The target was a two-component response regulator from Myxococcales, possibly a single domain of the full protein. The binder, an antibody Fv, addressed a site formed by helices and their adjoining loops.

Target sequence: MTIRKVLLVDDEEDIRTVGHLSLKRVGGWQTVLAASGAEAVALAAAEKPDVILLDVMMPGMDGPTTFGQLRAQEATAHTPIIFMTAKIQKQEVARYLELGAAGVISKPFDPMTLPTEIRKLLPST

Starting design: VH: EVQLVQSGAEVKKPGESLKISCKGSGYTSTNITIGWVRQMPGKGLEWMGMIKLGDSYTRYSPSFQGQVTISADKSITTAYLQWSSLKASDTAMYYCARDQYENMAFYLDPWGQGTLVTVSS VL: DIVMTQTPLSSPVTLGQPASISCRSSQSLEISPGLNLLSWLQQRPGQPPRLLIYKASTRASGVPDRFSGSGAGTDFTLKISRVEAEDVGVYYCMQALEAPFTFGGGTKVEIK

A model of the two together, with the target as the first chain:
């Protein structure tokens, strides 16, 4: 697949800024930012990103709940979703993959390497 | 302190191949990105593209895509710029520079000393 | 591509007097409030470019404090408070926001 547009979902402004910088400057991708799960569901339908980076821990509607709503929405039902989490344990990673996530990326991420990590998790880039 | 040392000046004829180098020293990490910049005689600066040494991820300016090849050998911390068939219009000074991330910003620092390439009959 | 426009093309200045260089981008370089991906470079005669300013206003290590950068969005300025003989050369702005990264056309600073 060819990536042109990425949706980054994270409730922390600093992480959205660093992610935006990384995805745009290093990845060369259009970047859409969402600060909440509800915003992510609306923006994903409107913007039709090629991949969604989804924070696990968010107030209100968390990552797994947001994942479920994105999968239930026809416009985004097949969009690759990569979870973003502060700590990767084998059990947690396995759970997210069993939900149907394309992969998991640990936080904090390196802005110089984040696009490469995303490409590694997707079938062909 | 990081330093970039480029290969020496080249005098070539049209149609010949060429590969010039940019070797880094003083690195604390292999996660280094090297950009290439052209300066034609008496002209300004043009970004040609870049390579990340750690994984060889490469990006080209559309103006240079298919015109040159950017490559690297991370084992000796060296980036390369090469032409399969030089043209007289390739006569220029070529700089390498480290594309660095720090303080929420990207910038080119340091710069190599430059490699003058002259292509003439 | 983001187009970078510099003025003036040439800035002859009396030794010890200020110089001011303008750079305008065709698109905003502000990725978040207060964060502008604009660099200023100095190229002395016969030398490679040297980083002076990044993030629009942050001086690079070893750059004298007579150099200052300001501006945001699409309008940026480099100022030299008191030009010295060693400041002769060509100055470029550069956007570092999106590839292809692009430079202004350059401003030649010279002593008159």
């Amino acid at each position: 697949m060819t990536i042109r547009k990425v949706l980054l979902v994270d409730d922390e402004e600093d992480i959205r800024t660093v992610g935006h910088l990384s995805l745009k400057r290093v990845g060369g991708w259009q970047t859409v930012l969402a600060a909440s799960g509800a915003e992510a569901v609306a923006l994903a339908a409107a913007e039709k990103p090629d991949v969604i980076l989804l924070d696990v821990m968010m107030p209100g509607m968390d990552g797994p709940t947001t994942f479920g709503q994105l999968r239930a929405q026809e416009a985004t039902a097949h969009t690759p979703i990569i979870f973003m989490t502060a700590k990767i344990q084998k059990q947690e990673v396995a759970r997210y993959l069993e939900l149907g996530a394309a992969g998991v990326i640990s936080k904090p991420f390196d802005p110089m390497t984040l696009p490469t990590e995303i490409r590694k998790l997707l079938p062909s880039t | 302190e990081v330093q970039l040392v480029q290969s020496g000046a080249e005098v070539k004829k049209p149609g010949e191949s060429l590969k010039i180098s940019c070797k880094g020293s003083g690195y604390t990490s292999t996660n280094i990105t090297i950009g290439w910049v052209r300066q034609m005689p008496g002209k300004g600066l043009e970004w040609m593209g870049m390579i990340k040494l750690g994984d060889s991820y490469t990006r080209y300016s559309p103006s240079f895509q298919g015109q040159v090849t950017i490559s690297a050998d991370k084992s000796i911390t060296t980036a390369y710029l090469q032409w399969s068939s030089l043209k007289a219009s390739d006569t220029a000074m070529y700089y390498c520079a480290r594309d660095q991330y720090e303080n929420m910003a990207f910038y080119l620092d340091p710069w190599g000393q430059g490699t003058l390439v002259t292509v003439s009959s | 591509d983001i187009v970078m426009t510099q003025t003036p093309l040439s800035s002859p200045v009396t030794l010890g007097q200020p110089a001011s260089i303008s750079c305008r981008s065709s698109q905003s370089l502000e990725i978040s409030p207060g964060l502008n991906l604009l660099s200023w470079l100095q190229q002395r005669p016969g030398q490679p470019p040297r980083l002076l300013i990044y993030k629009a206003s942050t001086r690079a290590s070893g750059v004298p404090d007579r150099f200052s950068g300001s501006g945001a969005g699409t309008d940026f300025t480099l100022k030299i408070s008191r030009v010295e003989a060693e400041d002769v050369g060509v100055y470029y702005c550069m956007q570092a926001l999106e590839a292809p990264f692009t430079f202004g056309g350059g401003t030649k600073v010279e002593i008159k």

All structures were computed, and each change in binding reflects how a structure prediction model rated that variant's interface, with nothing measured. Residues are numbered sequentially along each chain, without an antibody numbering scheme. Binder residues are marked heavy or light, and unmarked residues belong to the target.

In the starting model, R25 formed a salt bridge with heavy D99, hydrogen-bonded to the backbone of light A96, and lay against heavy F106 and light F101. CDR-H3 covered the hydrophobic residues V18, L21, V26, P111 and M112. On either side, CDR-L1 met T17, H20 and L21, and CDR-H2 reached T116 and R119.

Trial 1, heavy K52V + light I31Y + light A99V, was predicted to strengthen binding. Heavy V52 gave up the lysine's hydrogen bond to the M112 backbone, while heavy T33 and heavy D99 gained packing on M112. In CDR-L1, light Y31 rested on T17 and L21, where isoleucine had met H20 and L21. Light V99 only grazed R25. Closer packing around M112 may have outweighed the lost bond, though no replacement was tested alone. All three were carried forward.

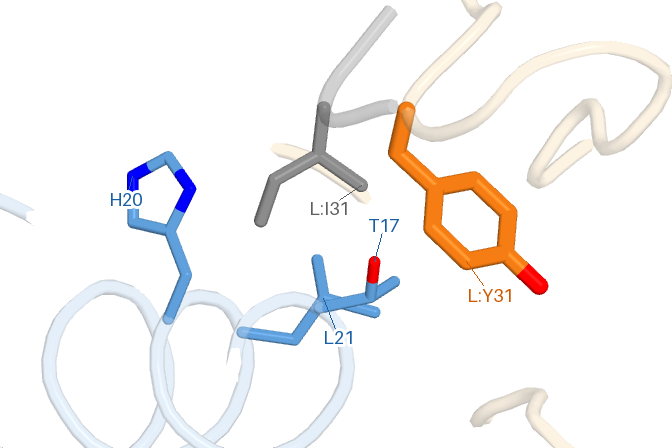
Light I31Y is shown with T17, H20 and L21, with the old side chain in gray, the new one in orange and target residues in blue. Throughout, dashed lines are the polar contacts of just the one model drawn; the text goes by what most predictions agree on, which may be fewer bonds.

In trial 2, heavy D99Y + light A96E, predicted affinity decreased sharply. The variant could not be placed reliably on the target, so its contacts were unknown. Tyrosine removed the charge that had paired with R25, and glutamate added bulk and charge at another position bonded to that arginine. Either could have disrupted the fit, and neither was kept.

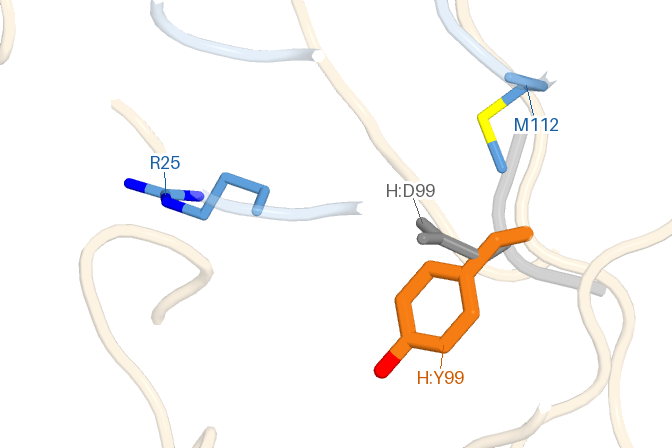
Heavy D99Y is shown with R25 and M112.

Trial 3, heavy Y57D + heavy M104S, left predicted affinity about the same. Heavy D57 exchanged the tyrosine's packing and hydrogen bond at G27 for a salt bridge with R119. Heavy S104 lost the methionine's contacts with D14, T17 and V18. Gains and losses may have cancelled, or both may have been minor. The trial 1 design remained the best design so far.

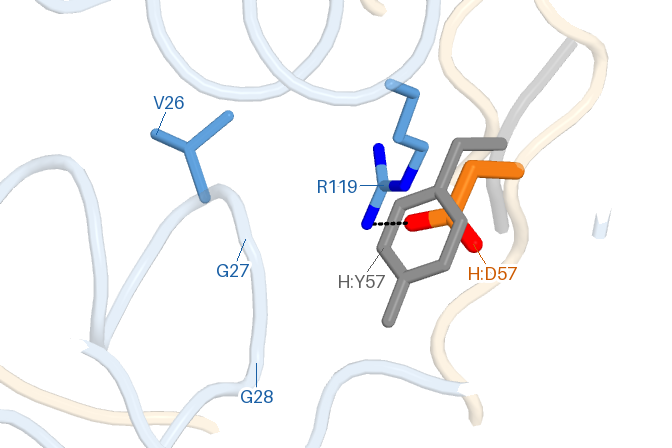
Heavy Y57D is shown with V26, G27, G28 and R119.

Trial 4, heavy N31E + heavy D55P + light L37M, came out far behind in the prediction, and no dependable pose emerged. Heavy N31 and light L37 had made only glancing contacts, whereas heavy D55 had held a hydrogen bond to T116 and a salt bridge to R119. Proline can supply neither and restricts the loop backbone, making it a plausible but unproven cause.

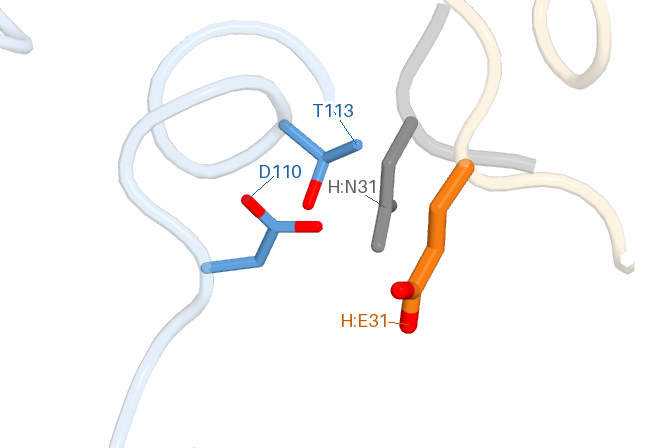
Heavy N31E is shown with D110 and T113.

For trial 5, heavy Y57E + light A96Q + light V99Q, the predicted effect was negative. Heavy E57 traded the G27 contacts for a salt bridge with R119, as aspartate had. Light Q96 kept the backbone bond to R25, and light Q99 added hydrogen bonds to the backbone of R25 and V26. Heavy R59, however, lost its own bond to the R25 backbone and sat near the like-charged R119, which may have cost more than the new bonds returned.

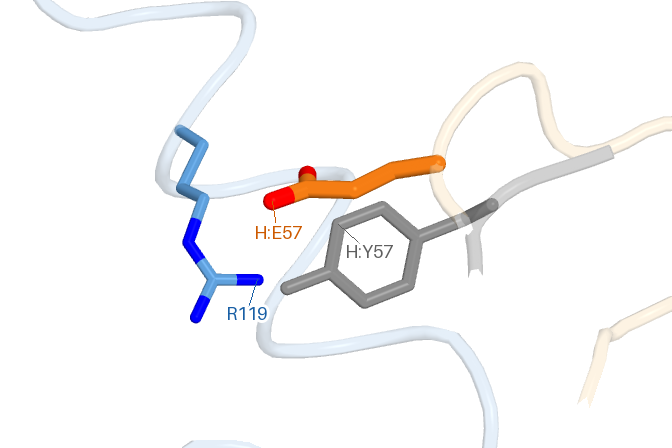
Heavy Y57E is shown with R119, with the old binder laid onto the new pose.

Trial 6, light A96L + light F101L, produced a large increase in predicted affinity. Both CDR-L3 positions kept their roles: light L96 bonded to R25 through its backbone, and light L101 packed against the same residue. Heavy F106 gained V26 and lost P111, and CDR-H3 lost packing on V18. These shifts did not explain the size of the gain, although the leucines may have fitted better around R25. This variant became the best design so far.

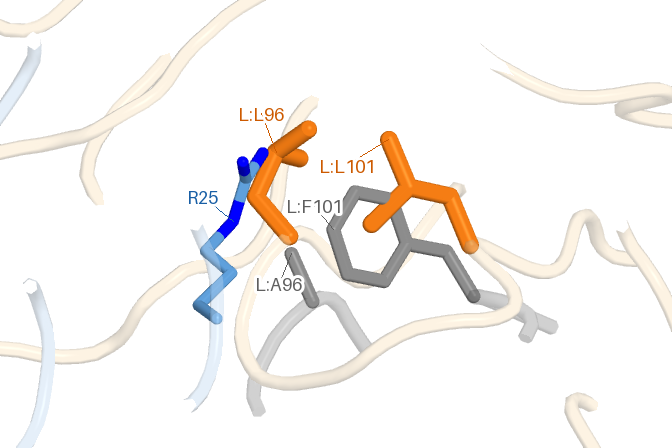
Light A96L and light F101L are shown with R25.

Trial 7, light Y31K + light L37W + light L101M, was predicted to weaken binding greatly. Light K31 only brushed T17 and L21, which the tyrosine had covered. Light W37 retained contact with L21, light M101 still met R25, and CDR-H3 regained V18. Reduced packing at light 31, or a positive charge near a helix rich in basic residues, may have contributed, but the other replacements could not be excluded.

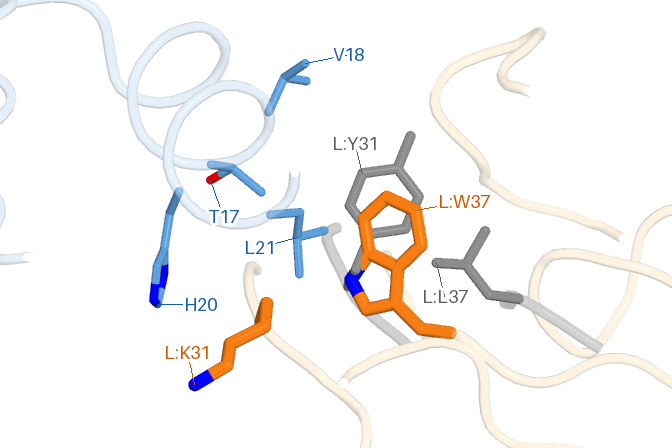
Light Y31K and light L37W are shown with T17, V18, H20 and L21.

Trial 8, heavy V52M + heavy R59Q, came out roughly level in the prediction. The longer heavy M52 packed against V26, which valine had scarcely reached. Heavy Q59 bonded to the backbone of R25 and V26 instead of K24 and R25, and lost contact with G28. A neutral hydrogen-bond donor thus appeared workable here, at least alongside the methionine, but the pair was not adopted.

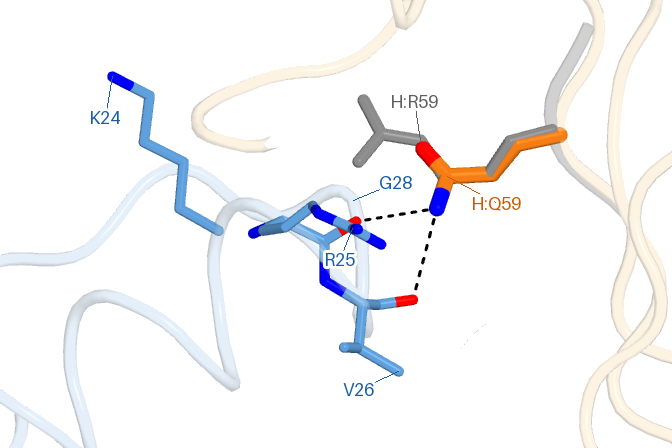
Heavy R59Q is shown with K24, R25, V26 and G28.

The predicted effect of trial 9, heavy T33V + heavy Y101M + light E30Q, was positive. In CDR-H3, heavy M101 reached V18, L21 and P111, where tyrosine had lain on P111 and M112, and heavy M104 gained D14, T17 and V18. Heavy V33 kept the M112 contact, light Q30 remained off the interface, and light L37 lost its packing on L21. A flexible nonpolar chain may have followed this hydrophobic patch better than a rigid ring. All three replacements entered the best design so far.

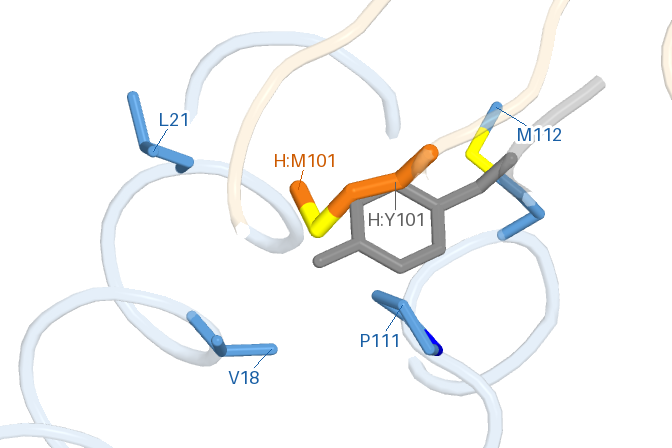
Heavy Y101M is shown with V18, L21, P111 and M112.

With trial 10, heavy V52I + heavy D55L + heavy D99E, predicted affinity decreased steeply. No trustworthy pose was obtained, leaving the cause uncertain. Leucine could not reproduce the polar bonds of heavy D55 to T116 and R119. Heavy E99 kept the charge facing R25 but on a longer side chain, and heavy I52 enlarged a residue that had made only marginal contact.

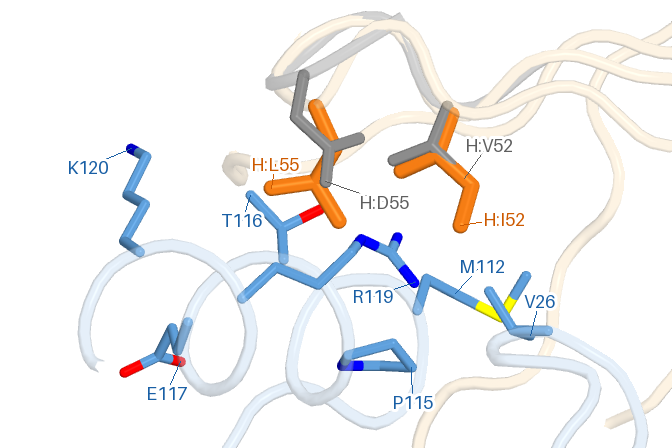
Heavy D55L and heavy V52I are shown with V26, M112, P115, T116, E117, R119 and K120, with the variant laid onto the earlier design's pose.

Trial 11, heavy N103D + light Y31E, had an essentially neutral predicted effect. Heavy 103 made no stable target contact in either form. Light E31 lost packing on T17 and H20 but preserved the hydrogen bond to H20 and the contact with L21, suggesting that an aromatic ring was dispensable there. The trial 9 design was retained.

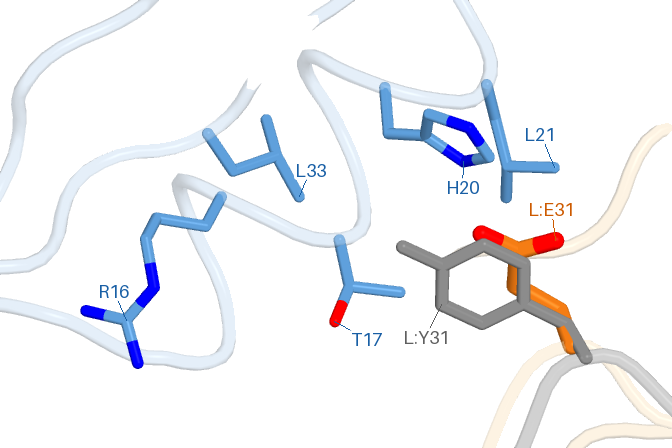
Light Y31E is shown with R16, T17, H20, L21 and L33.

Trial 12, heavy M50V + light Y31I, was predicted to weaken binding substantially. Back at its starting identity, light I31 kept L21 but lost T17 and H20, including the hydrogen bond, while light L37 regained L21. Heavy V50 lost the methionine's faint contacts with R25 and V26. Since glutamate had been tolerated at light 31, the missing H20 bond may have mattered, though shortening heavy 50 could also have loosened the surroundings of R25.

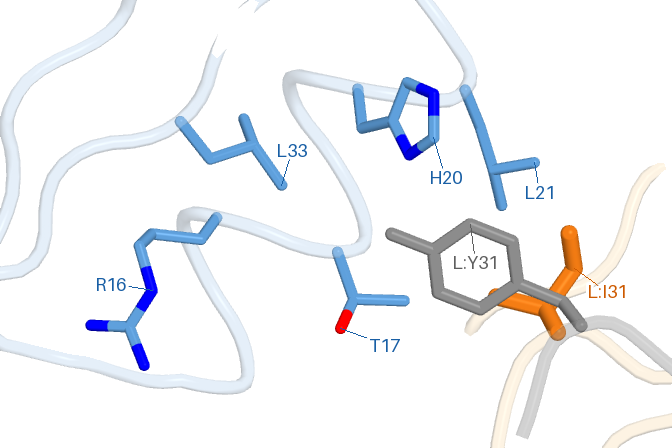
Light Y31I is shown with R16, T17, H20, L21 and L33.

For trial 13, heavy M50D + heavy Q100L + light L101D, the predicted effect was strongly negative. Light D101 replaced nonpolar packing on R25 with a salt bridge, heavy D50 lost touch with the target, and heavy L100 skimmed M112 as glutamine had. Heavy R59 lost its bond to the K24 backbone and lay near the like-charged R25. With R25 already paired to heavy D99, partly burying additional carboxylates probably cost more than another salt bridge could repay.

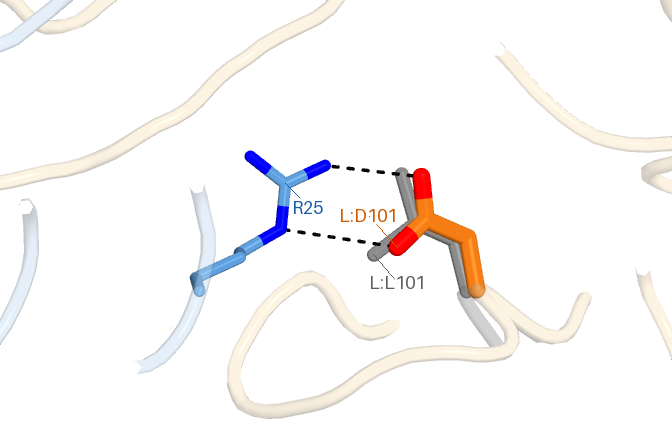
Light L101D is shown with R25.

Trial 14, heavy D55T + light L96V + light L101V, came out far behind the best design so far in the prediction. Heavy T55 still packed against T116 but lost the hydrogen bond to it and the salt bridge to R119. Light V96 kept the backbone bond to R25, while the shorter light V101 hardly reached that residue. Backbone bonds from heavy Y57 to G27 and from heavy R59 to K24 also disappeared. New links from heavy Y57 to R119 and from light E98 to K24 apparently did not compensate.

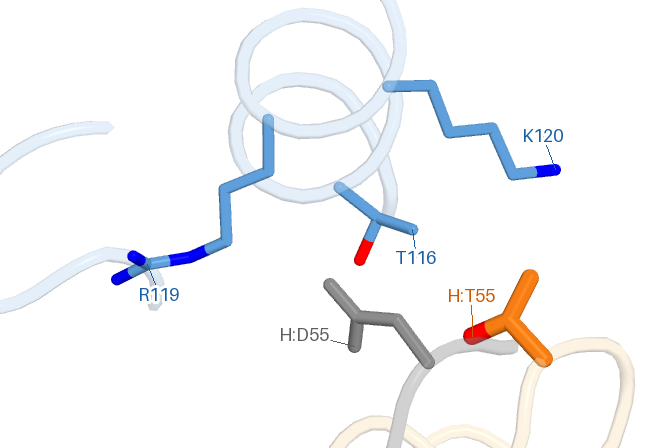
Heavy D55T is shown with T116, R119 and K120.

The best design overall was that of trial 9, carrying heavy T33V + K52V + Y101M and light E30Q + I31Y + A96L + A99V + F101L. Its interface was modelled with confidence, and its predicted affinity was far above that of the start.

Final design: VH: EVQLVQSGAEVKKPGESLKISCKGSGYTSTNIVIGWVRQMPGKGLEWMGMIVLGDSYTRYSPSFQGQVTISADKSITTAYLQWSSLKASDTAMYYCARDQMENMAFYLDPWGQGTLVTVSS VL: DIVMTQTPLSSPVTLGQPASISCRSSQSLQYSPGLNLLSWLQQRPGQPPRLLIYKASTRASGVPDRFSGSGAGTDFTLKISRVEAEDVGVYYCMQLLEVPLTFGGGTKVEIK

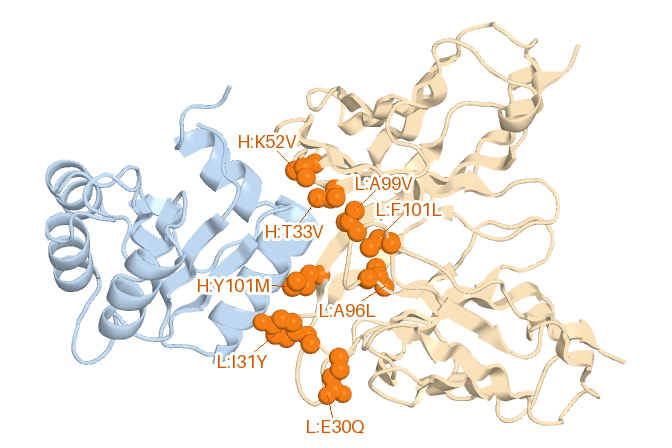
The final complex is shown with the target in pale blue, the binder in pale orange and the side chains that differ from the start as orange spheres.

Overall, the predictions favored a binder that surrounded R25 with one acidic partner, heavy D99, a backbone hydrogen bond from light 96, and nonpolar walls from heavy F106 and light L101. Leucines at light 96 and 101, introduced together, gave the largest predicted gain. The patch around V18, L21, P111 and M112 suited hydrophobic side chains such as heavy V33 and heavy M101. At the edges, the favored designs kept heavy D55 against T116 and R119, a hydrogen-bond donor at heavy 59 for the target backbone, and a residue at light 31 able to cover L21 and bond to H20. Heavy 52, 57, 103 and 104 tolerated some variation.

The predictions disfavored variants that replaced heavy D55, heavy D99 or heavy M50, put lysine or isoleucine at light 31, or exchanged light L101 for methionine, valine or aspartate. Each of these changes came with others, so their individual costs remained inferences. Extra salt bridges brought no predicted gain when existing packing or backbone hydrogen bonds were lost alongside them.